Biochemist: The target is a helix-turn-helix domain-containing protein from Lactobacillales: MAKKLKLDINTEELIGSREASLEWGKQKDYVRTIYNKYPQRFPEGTIRKFGKQLIVTREGMEAVTGVKRSDLKK

The starting antibody Fv, numbered sequentially along each of its heavy (HC) and light (LC) chains, is: VH: QVQLVQSGAEVKKPGSSVKVSCKASGGTFSNYIVHWVRQAPGQGLEYLGYIEPYYDYTNYNEKFKGRVTITADKSTSTAYMELSSLRSEDTAVYYCARLGTRPELWKINYWGQGTMVTVSS VL: DVVMTQSPLSLPVTLGQPASISCRSSQSRVHENAPTSLYWFQQRPGQSPRRLIYKVSNRSSGVPDRFSGSGSGTDFTLKISRVEAEDVGVYYCMQSIEGLWTFGQGTKLEIK

The predicted pose of the binder on its target:
Amino acid sequence: MAKKLKLDINTEELIGSREASLEWGKQKDYVRTIYNKYPQRFPEGTIRKFGKQLIVTREGMEAVTGVKRSDLKK
Amino acid sequence: QVQLVQSGAEVKKPGSSVKVSCKASGGTFSNYIVHWVRQAPGQGLEYLGYIEPYYDYTNYNEKFKGRVTITADKSTSTAYMELSSLRSEDTAVYYCARLGTRPELWKINYWGQGTMVTVSS
Amino acid sequence: DVVMTQSPLSLPVTLGQPASISCRSSQSRVHENAPTSLYWFQQRPGQSPRRLIYKVSNRSSGVPDRFSGSGSGTDFTLKISRVEAEDVGVYYCMQSIEGLWTFGQGTKLEIK
């Protein structure tokens, strides 16, 4: 992944789609399934393909699921 | 108060299908995951699968893939579970259950009253 | 496939005495960053199930504080500090894996 100024995403918030799905308690293909059907449900700049990899931000996951990352530990 | 009201008892023949409904009153229907669970007489709880109505996203217990279909109609706040190719071992009470998808609703778990499905020759 | 094993399956208890139900999951790990998704349900005679405990140790709304959950890894326990008549029923542990639920066999609690 290139280090570009166009990315307003903190690298600590970049999560592979499968890892993100599992962290939010979903089936491993959840993020990819939602993205394929409803890409507009992810706020602009929060999800992006890099080759065959789908990468999502914490903000994107929180918007799509309605669950903050911090609330997963509760 | 949220209520989950399920359709009435059914008697079915082997090889047929059954479709059980689960209507929600109160709250926003799409803010919930709707789960389906069954219980054969004298037996424990067995899970079938779920739907997220907002995304029309479903996932099923592998044991029932190919025979179970879970759908939702957001306009009527109703979820459905259809089980096909019925066998006598499918005789059970079928429950729907809802979990909130947001932290403020996360602690809430509601169950329908159950629907008895009897499969007999 | 995940298997949830409860012990004991039948639990006769004297009124006012403590009760303990154990639950073991065949899965040692779900995902490093995912929270433990272990739940306890109660089903009173003739009623729909209800959730008692979510995420190992959190009591659901309206559940008396004589119920407590504990455990980590693959071994979990539900305790009732003093059994009351209304506690009669069947208790199930459940683990949520990728959003799908797997129930234990159930523990039938009876007053002897």

Structural biologist: All the structures and binding outcomes here are computed rather than measured.

Biochemist: What happens in the first trial, HC Y55M/LC E98G?

Structural biologist: HC Y55, in CDR-H2, nestles against target I34, Y38, R41 and V64 and hydrogen-bonds to the V64 backbone. LC E98, in CDR-L3, lies against target L22 and Q27 and hydrogen-bonds to the Q27 and K28 backbone. Predicted affinity decreases. The antibody docks differently, with HC M55 on target T65 and G66 and the LC G98 backbone bonded to target E12. The original side chains probably help fix its orientation.

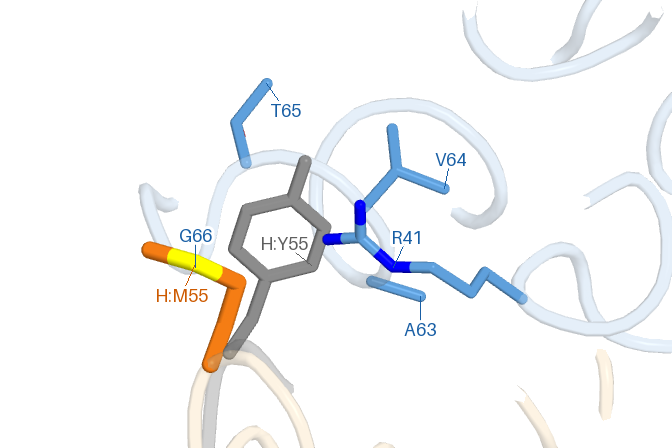
HC Y55M near target R41, V64, T65 and G66, with the old binder overlaid on the new pose (old side chain gray, new orange, target blue). Only one of the repeated predictions is pictured each time, with dashes for its possible hydrogen bonds; only those that persist from model to model count as bonds in the text.

Biochemist: What about HC Y55D/LC N33K?

Structural biologist: This replaces the same tyrosine and a CDR-L1 asparagine resting on target E23. The pair is predicted to be very harmful, and no reliable binding mode emerges. Lysine could complement target E23, but aspartate seems ill suited to the tyrosine's largely nonpolar surroundings.

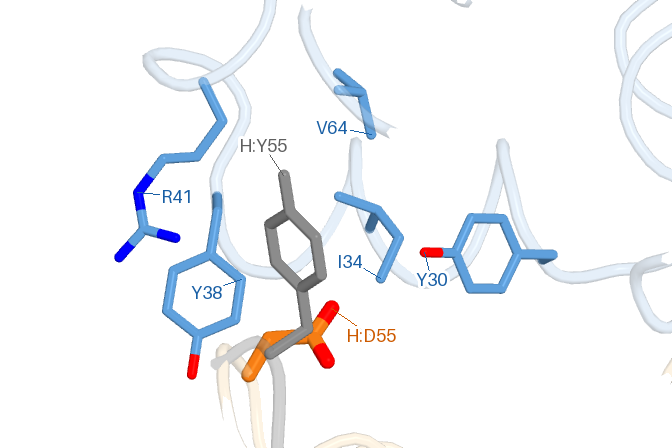
HC Y55D overlaid on the earlier pose, near target I34, Y38, R41 and V64.

Biochemist: And HC T101L/P103K/W106Y, in CDR-H3?

Structural biologist: HC P103 grazes target D71, while the others have no persistent contact. The swaps are predicted to destabilize the complex. HC K103 meets target D71 and bonds backbone to backbone with target G66, HC L101 brushes target T65 and V67, and HC Y106 skims target D71. These contacts don't explain the loss, though removing proline may loosen the loop.

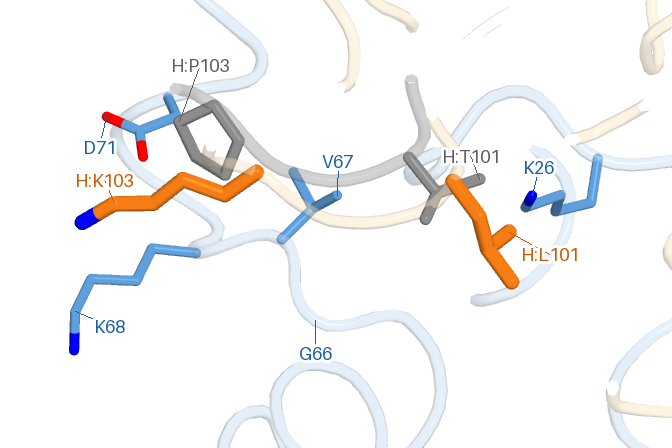
HC P103K/T101L near target G66, V67 and D71.

Biochemist: How does HC Y54P/HC I108D/LC I97V fare?

Structural biologist: HC Y54 leans on target R41, and neither isoleucine steadily touches the target. The combination is predicted to be harmless but offers no gain, so the template stays. HC P54 hydrogen-bonds through its backbone to target R41, and HC W106 settles on target V67. The ring at HC 54 appears dispensable.

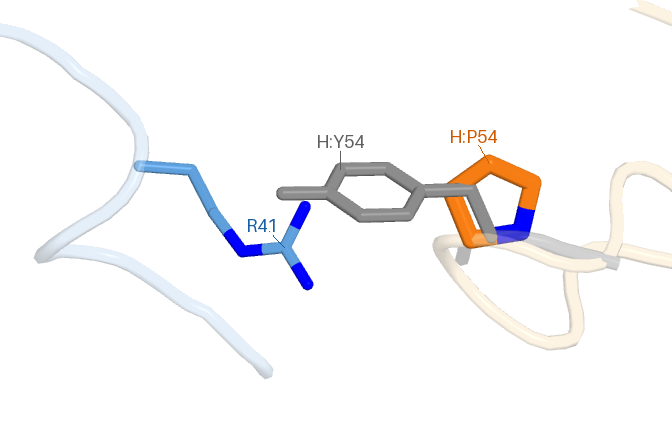
HC Y54P beside target R41.

Biochemist: Next is HC E52Y/LC N33H.

Structural biologist: HC E52 forms a salt bridge with target K26 and both touches and hydrogen-bonds to target Y30. LC N33 sits on target E23. Predicted affinity decreases sharply, leaving the placement uncertain. A bulky, neutral tyrosine cannot keep the salt bridge, which may contribute.

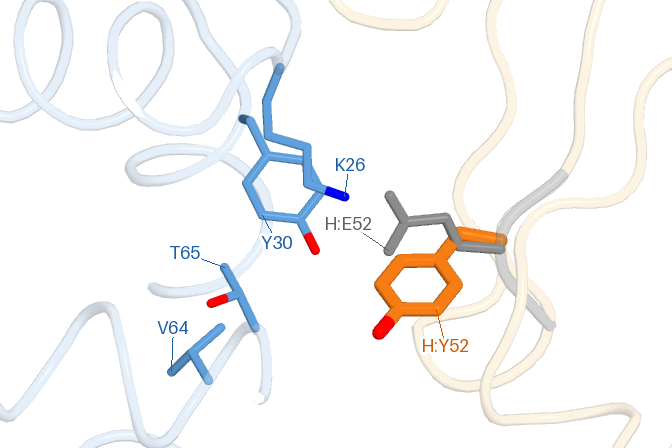
HC E52Y overlaid on the earlier pose, near target K26 and Y30.

Biochemist: What does HC Y54L/Y55F/L99D do?

Structural biologist: The tyrosines cover the patch around target R41, while HC L99, in CDR-H3, has no lasting contact. This is predicted to destabilize the complex greatly, and new contacts cannot be assigned. Phenylalanine lacks the hydroxyl for bonding to target V64, and aspartate may disturb the loop's packing.

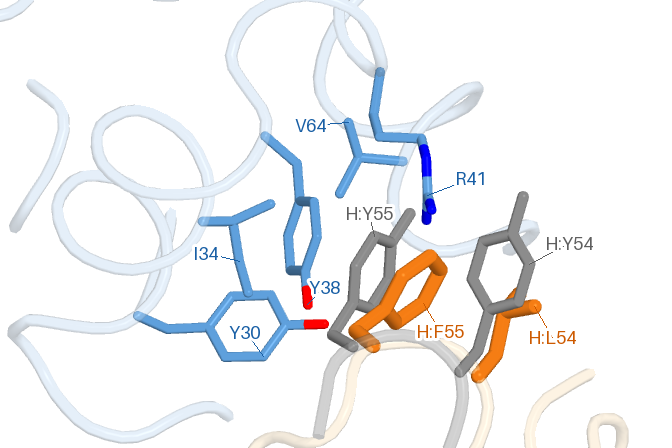
HC Y55F/Y54L overlaid on the earlier pose, near target Y38, R41 and V64.

Biochemist: And LC A34D/K55L?

Structural biologist: LC A34 brushes target L22 and E23, and LC K55, in CDR-L2, hydrogen-bonds to the backbone of target L72. The pair is predicted to be very harmful, with no dependable docking. Aspartate may repel target E23, and leucine's side chain cannot donate a hydrogen bond.

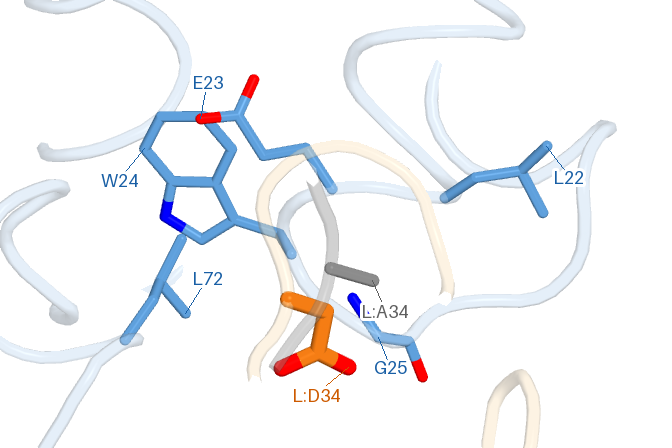
LC A34D overlaid on the earlier pose, near target L22 and E23.

Biochemist: What about HC Y55L/LC E98H?

Structural biologist: The tyrosine holds the patch around target V64, and the glutamate holds the loop around target Q27. Predicted affinity decreases steeply, and the arrangement is unresolved. Hydrophobicity alone may be insufficient at HC 55, though the histidine could also be responsible.

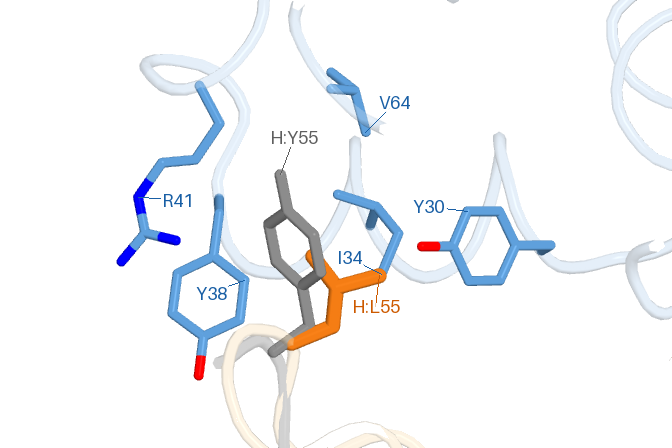
HC Y55L overlaid on the earlier pose, near target I34, Y38 and V64.

Biochemist: And HC Y55M/W106E?

Structural biologist: That tyrosine goes again, along with a tryptophan lacking steady contact in the template. The swaps are predicted to destabilize the complex severely, giving no trustworthy structure. LC E98 is intact this time, which strengthens the suspicion that losing HC Y55 is costly.

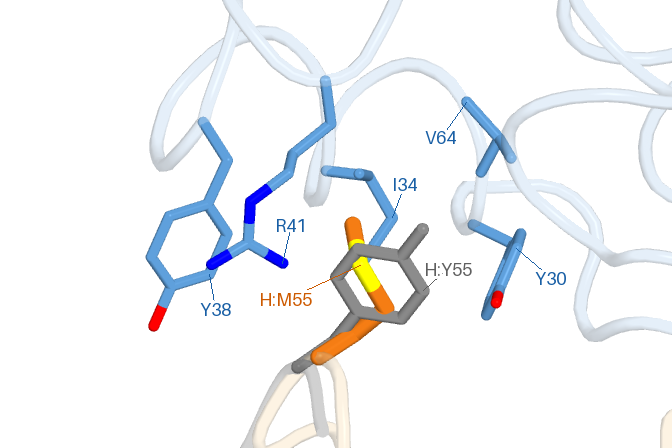
HC Y55M overlaid on the earlier pose, near target I34, Y38 and V64.

Biochemist: How about HC Y54P/L99E?

Structural biologist: Of these, only HC Y54 has a steady partner, target R41. The pair is predicted to be very harmful, with no clear binding mode. Since the proline is tolerated earlier, I suspect the negative charge at HC 99.

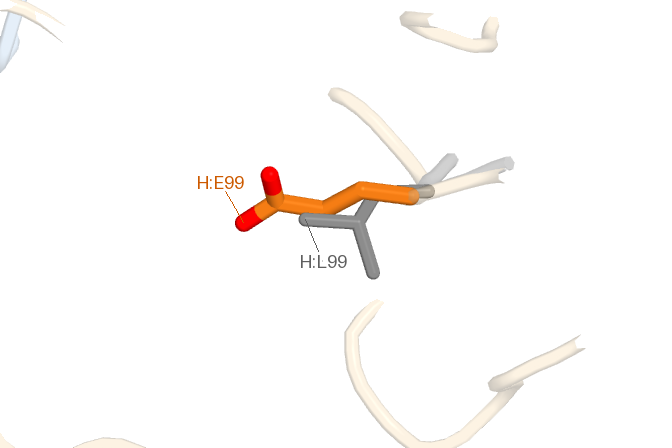
HC L99E overlaid on the earlier pose, with no target residue close enough to draw.

Biochemist: What comes of HC T101W/LC E98M?

Structural biologist: HC T101 has no regular partner, whereas LC E98 engages target L22, Q27 and K28. Predicted affinity decreases, and the geometry is uncertain. Methionine may suit that polar loop less well, or tryptophan may crowd CDR-H3.

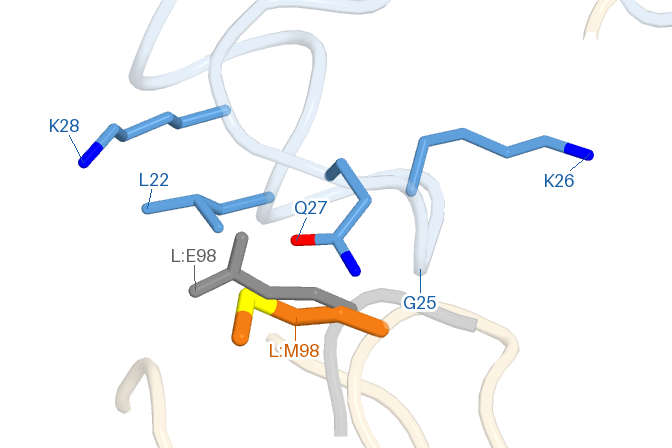
LC E98M near target L22, Q27 and K28.

Biochemist: And HC P103N/LC G99P?

Structural biologist: HC P103 lightly touches target D71, and LC G99 bonds backbone to backbone with target G25. Predicted affinity decreases greatly, without a credible docking. Proline lacks an amide hydrogen and restricts the backbone, so it plausibly breaks the glycine's pairing.

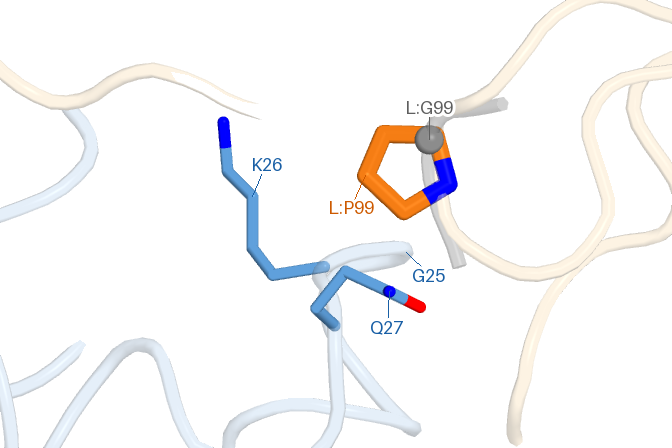
LC G99P near target G25, K26 and Q27.

Biochemist: What about HC E52L/Y57F?

Structural biologist: HC E52 engages target K26 and Y30. HC Y57 hydrogen-bonds to target Q27 and lies along target Y30, T33 and I34. The swaps are predicted to be very harmful, leaving the interface undefined. Both remove polar groups, suggesting that this surface needs more than nonpolar packing.

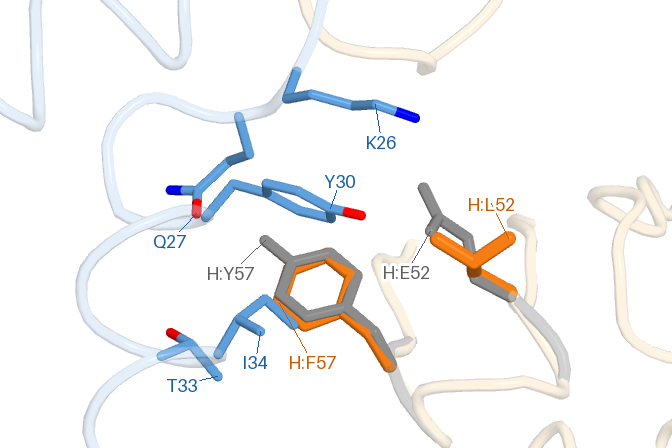
HC Y57F/E52L overlaid on the earlier pose, near target K26, Q27 and Y30.

Biochemist: How does HC Y54P/L99F fare?

Structural biologist: Again, HC Y54 rests on target R41 and HC L99 has no steady contact. The pair is predicted to be helpful and becomes the template. HC P54 only grazes target R41, HC F99 makes no lasting contact, and HC W106 gains packing against target V67. Alongside the proline, phenylalanine does far better than glutamate, perhaps by supporting CDR-H3 from within, but the gain over the template could involve both swaps.

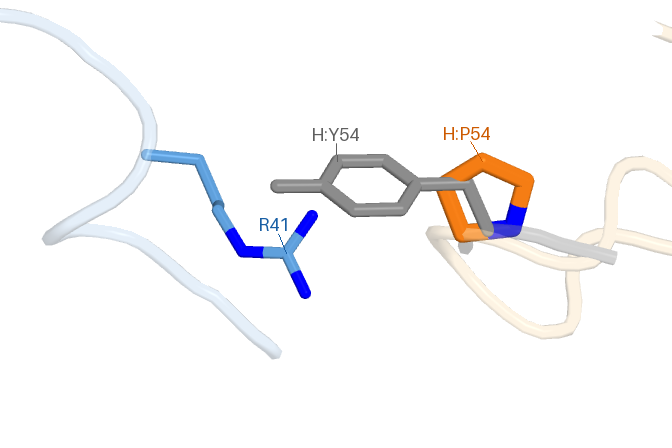
HC Y54P next to target R41.

Biochemist: Next is HC N31D/HC I108D/LC N33R.

Structural biologist: Only LC N33 has a consistent contact, with target E23. Predicted affinity increases, and all three swaps enter the template. LC R33 adds a salt bridge to target E23, although it approaches the like charge of target R69. LC K55 now bonds to the backbone of target L72 and K74, and LC E98 regains its backbone bond with target Q27. The salt bridge may help, as may the aspartates, though neither steadily touches the target.

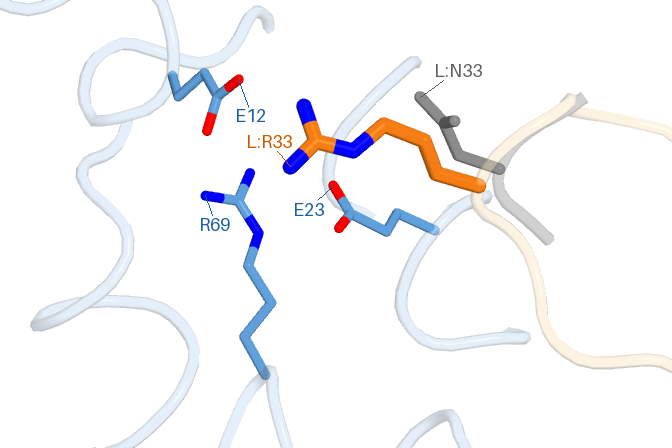
LC N33R near target E12, E23 and R69.

Biochemist: And HC Y57R/LC R33K/LC E98I?

Structural biologist: HC Y57 contacts target Q27, Y30 and T33, LC R33 pairs with target E23, and LC E98 holds target L22, Q27 and K28. This is predicted to destabilize the complex strongly, with no reliable placement. Changing partners of target Q27 on both chains may undo the grip on that loop.

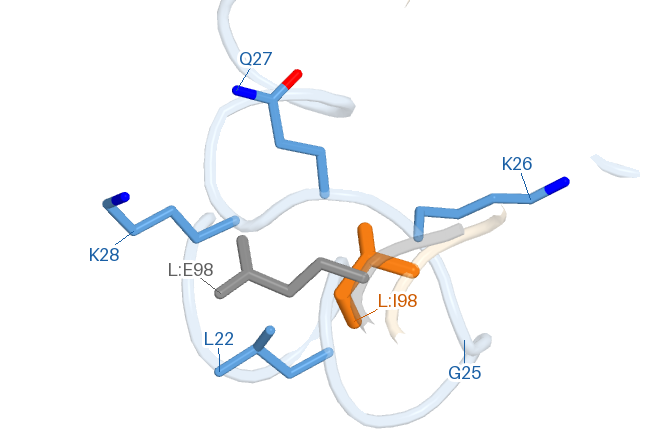
LC E98I overlaid on the earlier pose, near target L22, Q27 and K28.

Biochemist: What does HC N59S/LC A34N/LC K55W do?

Structural biologist: HC N59 skims target Q27, LC A34 skims target L22 and E23, and LC K55 bonds to the backbone of target L72 and K74. The set is predicted to be harmful. HC S59 hydrogen-bonds to target Q27 and LC N34 to the target E23 backbone, but LC W55 merely lies against the lysine's former partners. LC E98 also loses its bonds to target Q27 and K28, and these losses may outweigh the gains.

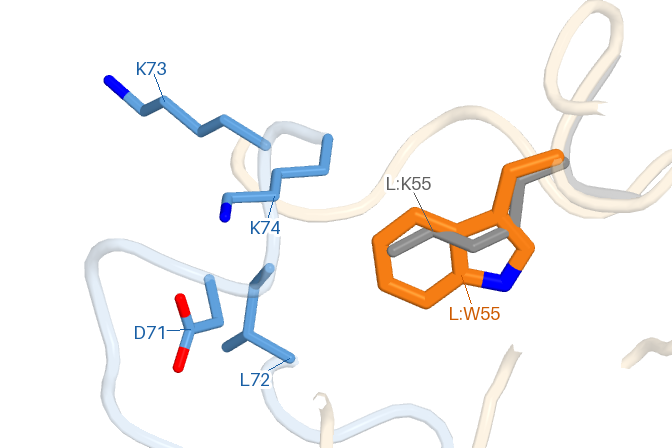
LC K55W near target L72 and K74.

Biochemist: What about HC I33N/LC R33N?

Structural biologist: HC I33, in CDR-H1, has no steady contact, and LC R33 has its salt bridge with target E23. The pair is predicted to stabilize the complex and becomes the template. LC N33 still touches target E23, while HC N33 finds no regular partner. HC N59 settles against target Q27 as HC Y57 loses its bond there, and LC K55 trades its backbone bonds for packing on target K74. The contacts don't readily explain the gain, though relief of repulsion from target R69 may contribute.

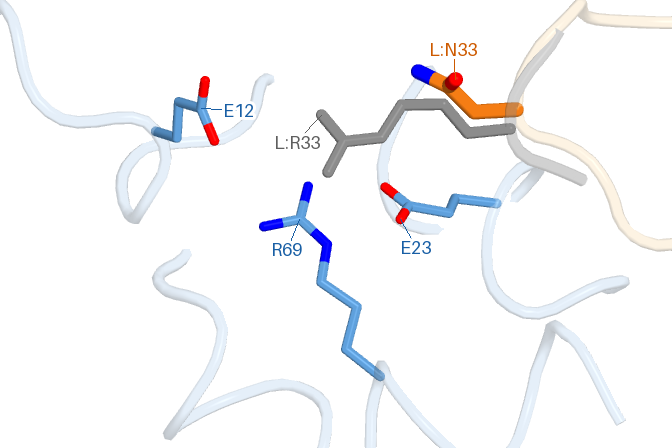
LC R33N near target E12, E23 and R69.

Biochemist: Which design is best overall?

Structural biologist: That template, which carries HC N31D/I33N/Y54P/L99F/I108D and the original LC: VH: QVQLVQSGAEVKKPGSSVKVSCKASGGTFSDYNVHWVRQAPGQGLEYLGYIEPPYDYTNYNEKFKGRVTITADKSTSTAYMELSSLRSEDTAVYYCARFGTRPELWKDNYWGQGTMVTVSS VL: DVVMTQSPLSLPVTLGQPASISCRSSQSRVHENAPTSLYWFQQRPGQSPRRLIYKVSNRSSGVPDRFSGSGSGTDFTLKISRVEAEDVGVYYCMQSIEGLWTFGQGTKLEIK

Its predicted binding is far better than the starting design's, and its interface is modelled with confidence.

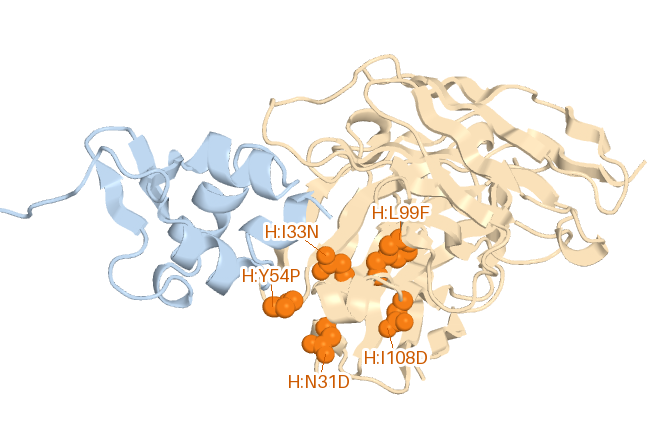
The final complex, with the target pale blue, the binder pale orange and side chains differing from the start as orange spheres.

Biochemist: So what does this target want from a binder?

Structural biologist: The predictions favor an acid at HC 52 for target K26 and Y30, and tyrosines at HC 55 and 57 to cover the surface around target I34, with HC Y55 also bonding to the target V64 backbone. They favor LC E98 and G99 for pairing with the backbone of the target's G25 to K28 loop. At the edges, HC P103 and W106 cover the region of target V67 and D71, LC V30 and H31 meet target L22, a neutral LC N33 suffices beside target E23, and LC K55 reaches target K74.

The gains come with swaps around this core, mostly without direct contact, including proline at HC 54 together with an aromatic at HC 99. Because swaps come in groups, individual roles remain inferences. Still, the predictions disfavor replacing the core residues, placing an acid at HC 99 or LC 34, putting proline at LC 99, or making LC 55 hydrophobic.